Scientist: The target is a DUF4890 domain-containing protein from Bacteroidota, possibly just one domain of it.

Target sequence: MKKLIFPLLLVFFAIGQAQTDKNSDLANNKSERHHLRLQDAKRTPAERANLQTKRMALHLDLTESQQKSVNALLLKQNEQRDLSFSAVKKDKEAGKQPTDAERYQQQVNRLDSQIAFQNEMKSILNEKQYAQWKTQREKSGKRLMMRKHHKGQHD

Starting minibinder: DDMMMMMDWQEILDELEQQLIELMWSSSSGESRTKAIEDLYNQFNNFLDDIEEGNDEFVEEVLNLMEQLEELKEEQ

Computed backbone of the complex, before any changes:
Amino acid sequence: MKKLIFPLLLVFFAIGQAQTDKNSDLANNKSERHHLRLQDAKRTPAERANLQTKRMALHLDLTESQQKSVNALLLKQNEQRDLSFSAVKKDKEAGKQPTDAERYQQQVNRLDSQIAFQNEMKSILNEKQYAQWKTQREKSGKRLMMRKHHKGQHD
Amino acid sequence: DDMMMMMDWQEILDELEQQLIELMWSSSSGESRTKAIEDLYNQFNNFLDDIEEGNDEFVEEVLNLMEQLEELKEEQ
């Protein structure tokens, strides 16, 4: 039975002309939905941080004081990401290619920033909020593996 | 759920962001560059589809990365 779901996706692709007859519109709706979200998502770092903070406030019951601290932290993260991309673009425009050592250091810097971000979030959130925040960020990987395909032992 | 997966959403996002940065550094051109951009765009869309039900916070991060990828497409 689960083989039927997988072959149905492949058969739908292989029957490519079925769109004129019995199109489910699932693929079209999904692509259109993503495009609309991208149009809405053109935000400044500050606007993005504000939306992220509001969503966290609803999910974690943030106090007003916590909302201010989370907003400042997310704004800092968003601005740092944009600055990092700008720096890469400047190097590319100057014809500069990173060395292997520079590539390694860039990866280290990104991980250090993530560790710092996580530690700052931990200092803002109480123990229950932090556990909930971490759990939500971690639990969905299981579903992603099952939906896409298998790899290694699961391949 | 019955089966545990190996990679959480934070790890997936980190990997996709690294692939974007490598693509921004790349000196490739023409069809090879276009295909790499389209492949990464598809991976972002697939990831976005998977996370929308469970974590709105990541949606904003993914959308920011996709905007950077759109700028690369327009530079061609």

Colleague: All structures and binding effects here are computed, not measured.

Scientist: What happens with the binder swaps L20M and D49T? L20 rests on target F85, while D49 salt-bridges target K30 and hydrogen-bonds to H34.

Colleague: The variant ranks lower. The pose shifts, M20 only grazes target F85, and T49 has no lasting partner. Weaker packing or the lost charge pair could be responsible.

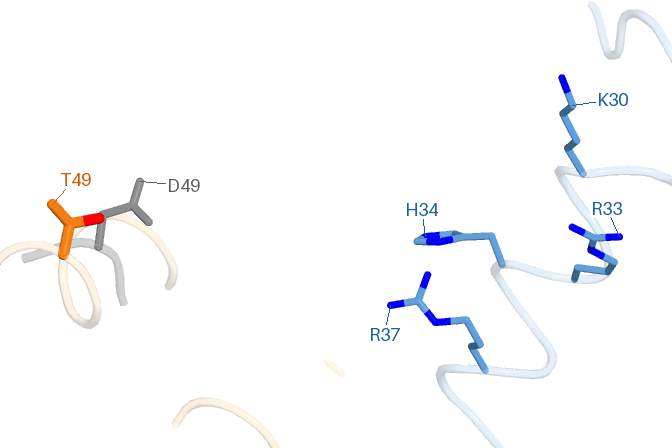
D49T near target K30, R33, H34 and R37, with the old side chain gray, the new one orange and target residues blue. These views use one predicted model apiece and draw its polar contacts as dashes; some don't hold up in repeat predictions, and the text doesn't count them.

Scientist: And E60F with E71Q? E60 lies against target R48, L51 and Q52 and salt-bridges R55. E71 pairs with target K89.

Colleague: The calculation disfavors it. F60 packs against target L51, Q52 and R55, and Q71 hydrogen-bonds to K89. Both salt bridges vanish, as does one from binder E67 to target R48, probably without enough compensation.

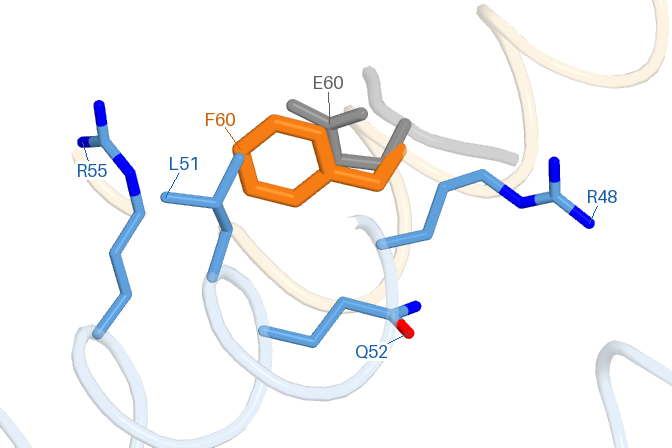
E60F among target R48, L51, Q52 and R55.

Scientist: What about E60Q, together with D8E, where D8 touches target E138?

Colleague: That ranks far lower. Q60 retains only target Q52, and E8 puts its negative charge near target E138. Lost contacts and repulsion may both contribute.

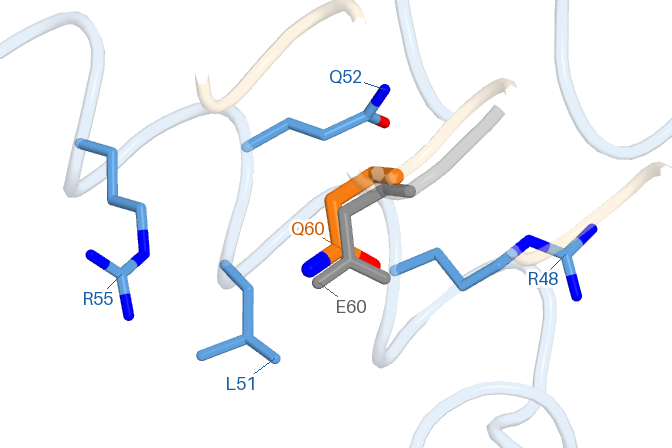
E60Q beside target R48, L51, Q52 and R55.

Scientist: How do W25L and E52W fare? W25 contacts target V88, Q97, P98, R103 and Q106. E52 salt-bridges target R33 and R37.

Colleague: They are disfavored. In a shifted pose, L25 keeps target V88, Q97 and P98 but trades R103 and Q106 for D91 and K92. W52 touches target L36 instead of the arginines. Losing the ring or the charge could explain it.

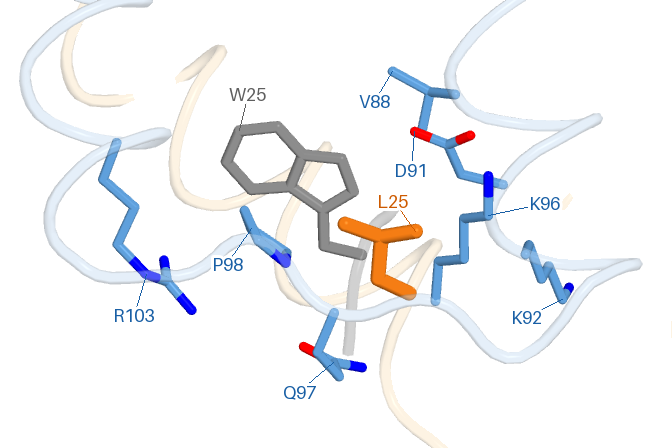
W25L with target V88, D91, K92, P98 and R103.

Scientist: And W25Y with E52M, at those same positions?

Colleague: This pair also falls below the start. The pose moves, Y25 packs on target V88 and P98 and hydrogen-bonds to D91, and M52 has no stable contact. Since tyrosine finds partners, the lost salt bridges seem the likelier cost.

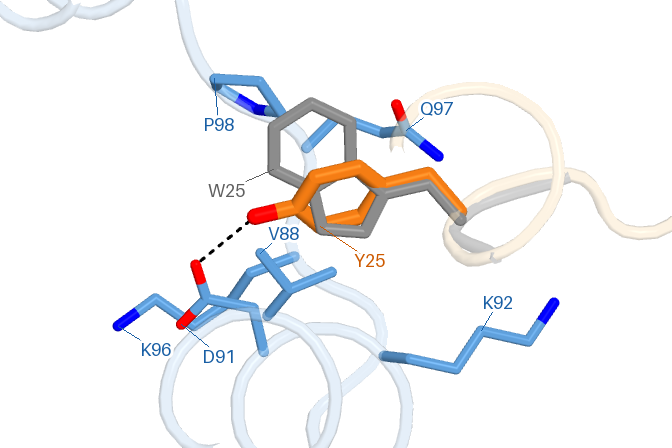
W25Y near target V88, D91 and P98, with the old binder overlaid on the new pose.

Scientist: What of M5E, S27K and E67Y? M5 touches target M146, S27 brushes target K92 and Q97, and E67 contacts target K42 and salt-bridges R48.

Colleague: The trio is disfavored. The binder shifts, E5 loses contact, K27 leans on target Q97, and Y67 keeps only target K42. Giving up both a hydrophobic contact and a salt bridge probably hurts.

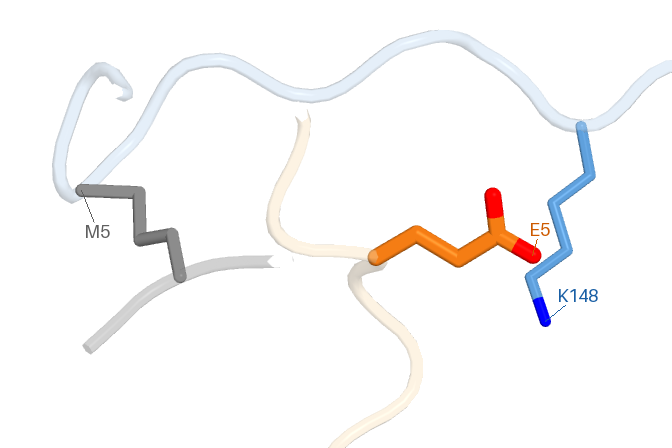
M5E near target K148, with the old binder overlaid on the new pose.

Scientist: Take W9V, E52M and N55D. W9 sits on target S140, E52 has its two arginine partners, and N55 skims target Q136 and R137.

Colleague: It ranks lower. In the altered pose, V9 contacts target R137, S140 and L144, M52 touches target R143, and D55 binds target S140 and R143. Those gains may not offset E52's lost bridges and binder W25's separation from target R103 and Q106.

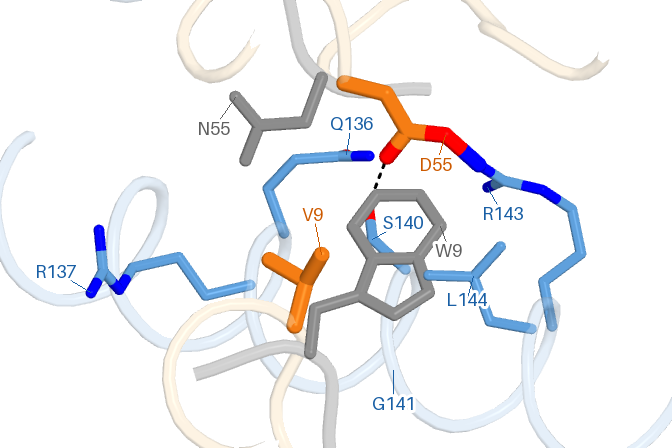
W9V and N55D near target R137, S140, R143 and L144.

Scientist: What about L13F with W25Y? L13 has no regular partner, and W25 sits by target V88 and P98.

Colleague: The calculation favors this variant, making it the best design so far. F13 packs on target R81. Y25 keeps target V88 and P98, with hydrogen bonds to D91, K92, Q97 and Q106. An aromatic ring can lie along arginine, and tyrosine's hydroxyl suits a partly polar site. Both may help, though W25Y was disfavored alongside E52M.

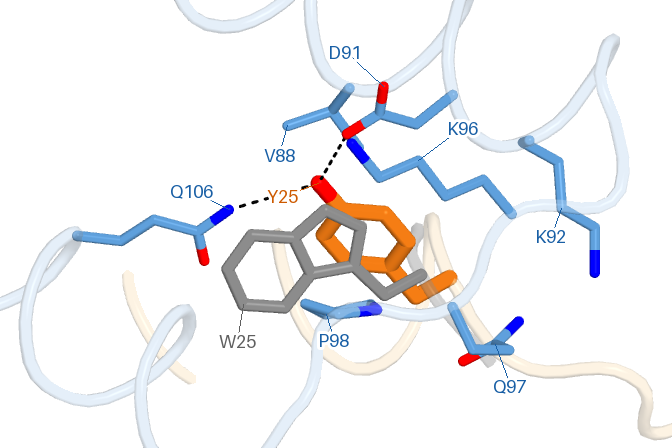
W25Y with target V88, D91, K92, Q97, P98 and Q106.

Scientist: Building on that, how about Q10L and E15P? Q10 hydrogen-bonds to target R137, and E15 has no consistent contact.

Colleague: They rank lower. The pose shifts, L10 meets target L111 and Q114, P15 stays unengaged, and binder F13 leaves target R81. Leucine cannot make the side-chain hydrogen bond, and proline may distort the first helix.

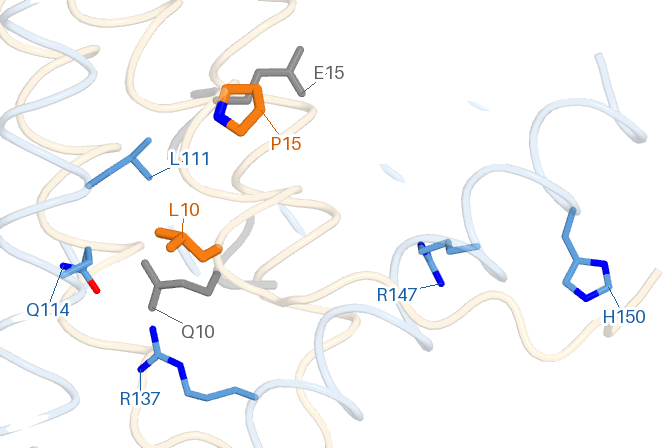
Q10L and E15P with target L111, Q114 and R137.

Scientist: And E15Q with I21F, where I21 touches target R110?

Colleague: The ranking is essentially unchanged, so neither is kept. Q15 remains unengaged, while F21 adds target S84, F85 and V88. Contacts lost by binder Y25 and E57 may cancel that extra packing.

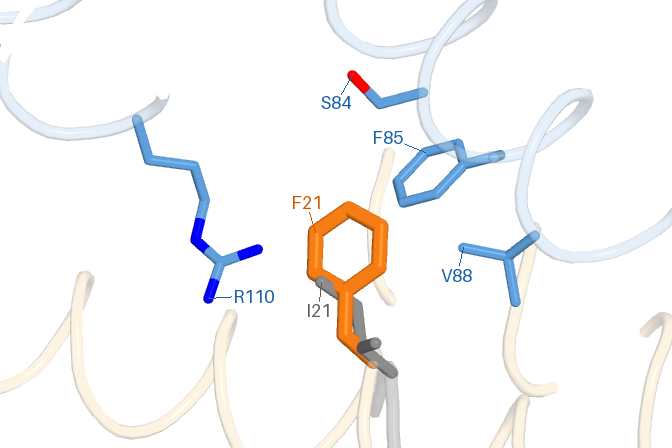
I21F among target S84, F85, V88 and R110.

Scientist: What do E17D and M24Q do? E17 salt-bridges target R81, and M24 covers target F85, V88 and K89.

Colleague: They come out level with the best design so far, which stays. D17 preserves the bridge, and Q24 still packs on target F85 and V88 while hydrogen-bonding to F85's backbone. Retaining the charge at 17 and a long side chain at 24 probably suffices.

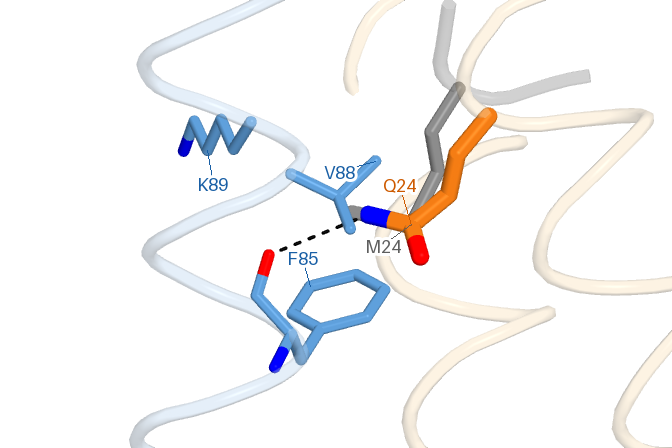
M24Q beside target F85, V88 and K89.

Scientist: Then M24D with Y25N, which also replaces the ring against target V88, D91 and P98?

Colleague: That is strongly disfavored. D24 touches only target V88, and N25 only target P98. These short polar residues apparently cannot cover the patch, and tyrosine's hydrogen bonds disappear.

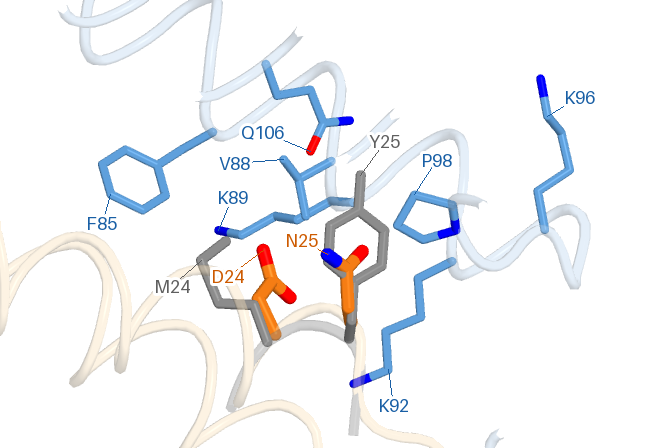
Y25N and M24D near target F85, V88, K89 and P98.

Scientist: How about M6E and E60D? M6 rests on target K142. E60 now touches target Q52 and salt-bridges R43, R48 and R55.

Colleague: The variant ranks lower. E6 hardly reaches target K142, and D60 keeps just target Q52 and R55. Aspartate's shorter reach may matter, so preserving charge is no guarantee.

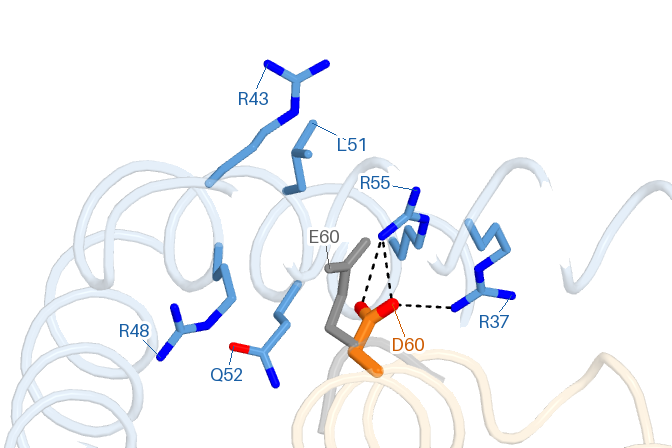
E60D near target R43, R48, Q52 and R55.

Scientist: What about W9V, D50V and E60P? W9 now contacts target K139, D50 has no steady partner, and E60 holds those three arginines.

Colleague: This combination is favored and becomes the best design so far. The pose shifts. V9 packs on target R137 and S140, with a backbone hydrogen bond to R137. V50 meets target R143, L144 and R147, and P60 fits against target R48, L51 and Q52. New nonpolar packing may outweigh the lost bridges, and proline is often tolerated near a helix's start. No swap earns sole credit, but position 60 evidently need not be acidic.

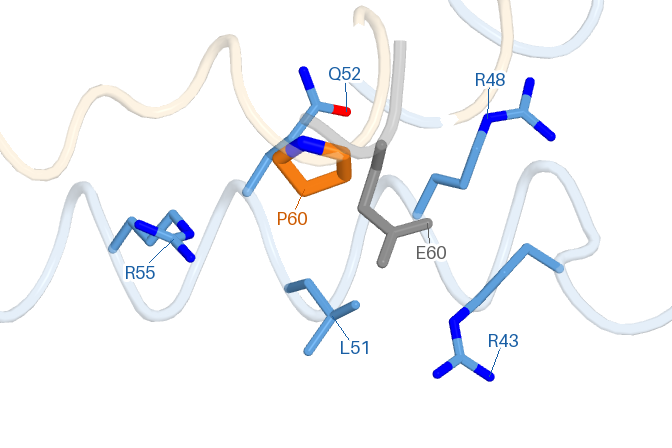
E60P with target R43, R48, L51, Q52 and R55.

Scientist: From there, what of D56E and N64F? D56 hydrogen-bonds to target S140, and N64 touches target R48.

Colleague: They rank higher, and both carry forward. With another pose shift, E56 packs on target R55 and makes a backbone hydrogen bond there. F64 nestles among target R48, R81, D82 and F85. Its ring plausibly fills space that asparagine could not, though E56 may contribute.

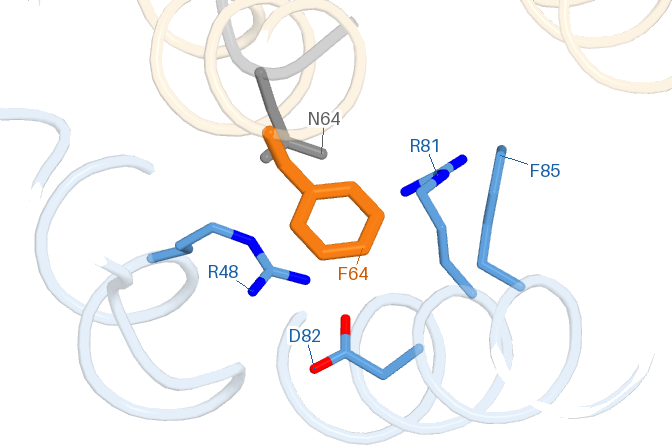
N64F among target R48, R81, D82 and F85.

Scientist: And D14E with N42D? D14 just brushes target Q114, and N42 has no stable contact.

Colleague: The calculation sees little difference, so neither is adopted. E14 packs on target Q114 and salt-bridges R110, while D42 stays unengaged. Binder Q10 loses its hydrogen bond to target R137, perhaps offsetting the gain.

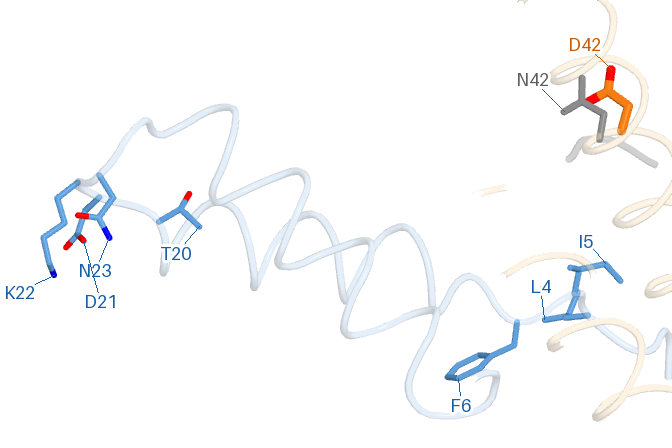
N42D with target L4, I5, F6 and T20 through N23.

Scientist: What happens with E17K and E53G? E17 packs on target R81 and F85 and salt-bridges R81. E53 grazes target R143.

Colleague: The variant ranks far lower. The pose moves, K17 has no lasting contact, G53 only skims target H59, and binder F13 loses target R81. Lysine is probably repelled by that arginine, and glycine may loosen the second helix.

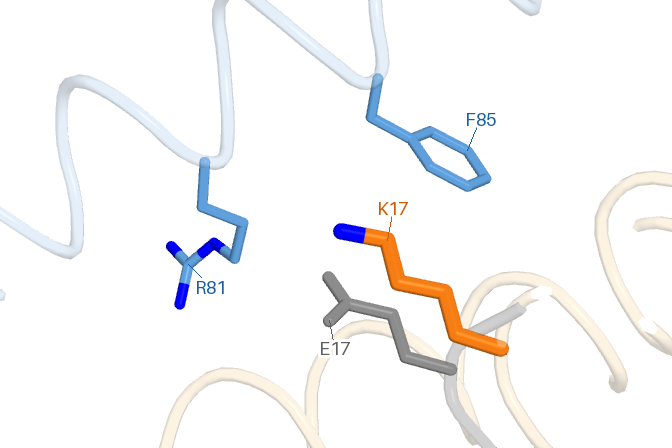
E17K near target R81 and F85.

Scientist: Which design is best overall?

Colleague: The one carrying W9V, L13F, W25Y, D50V, D56E, E60P and N64F. It ranks far above the start, with a confidently predicted interface.

Final sequence: DDMMMMMDVQEIFDELEQQLIELMYSSSSGESRTKAIEDLYNQFNNFLDVIEEGNEEFVPEVLFLMEQLEELKEEQ

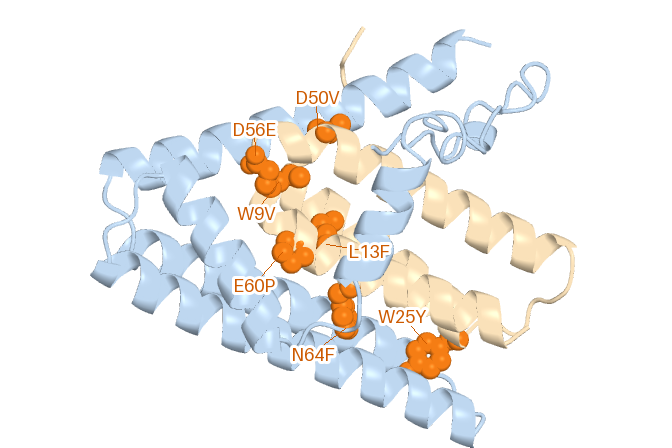
The final complex, with the target pale blue, the binder pale orange and changed side chains as orange spheres.

Scientist: So what does this target want from a binder?

Colleague: The predictions favor nonpolar packing supported by well-placed acids. Around target R81 and F85, that means aromatic rings at binder 13 and 64, an acid at 17, and hydrophobic neighbors at 20, 21 and 65. Toward target V88 and P98, they favor a long side chain at 24 and tyrosine at 25. Valines at 9 and 50 suit the stretch from target R137 to R147, and proline at 60 suits target R48, L51 and Q52. Binder E61 and E71 supply further salt bridges.

They argue against a positive charge at 17, short polar residues at 24 and 25, and proline midway along the first helix. These preferences are inferred from swaps made in groups, and extra contacts alone do not ensure stronger predicted binding.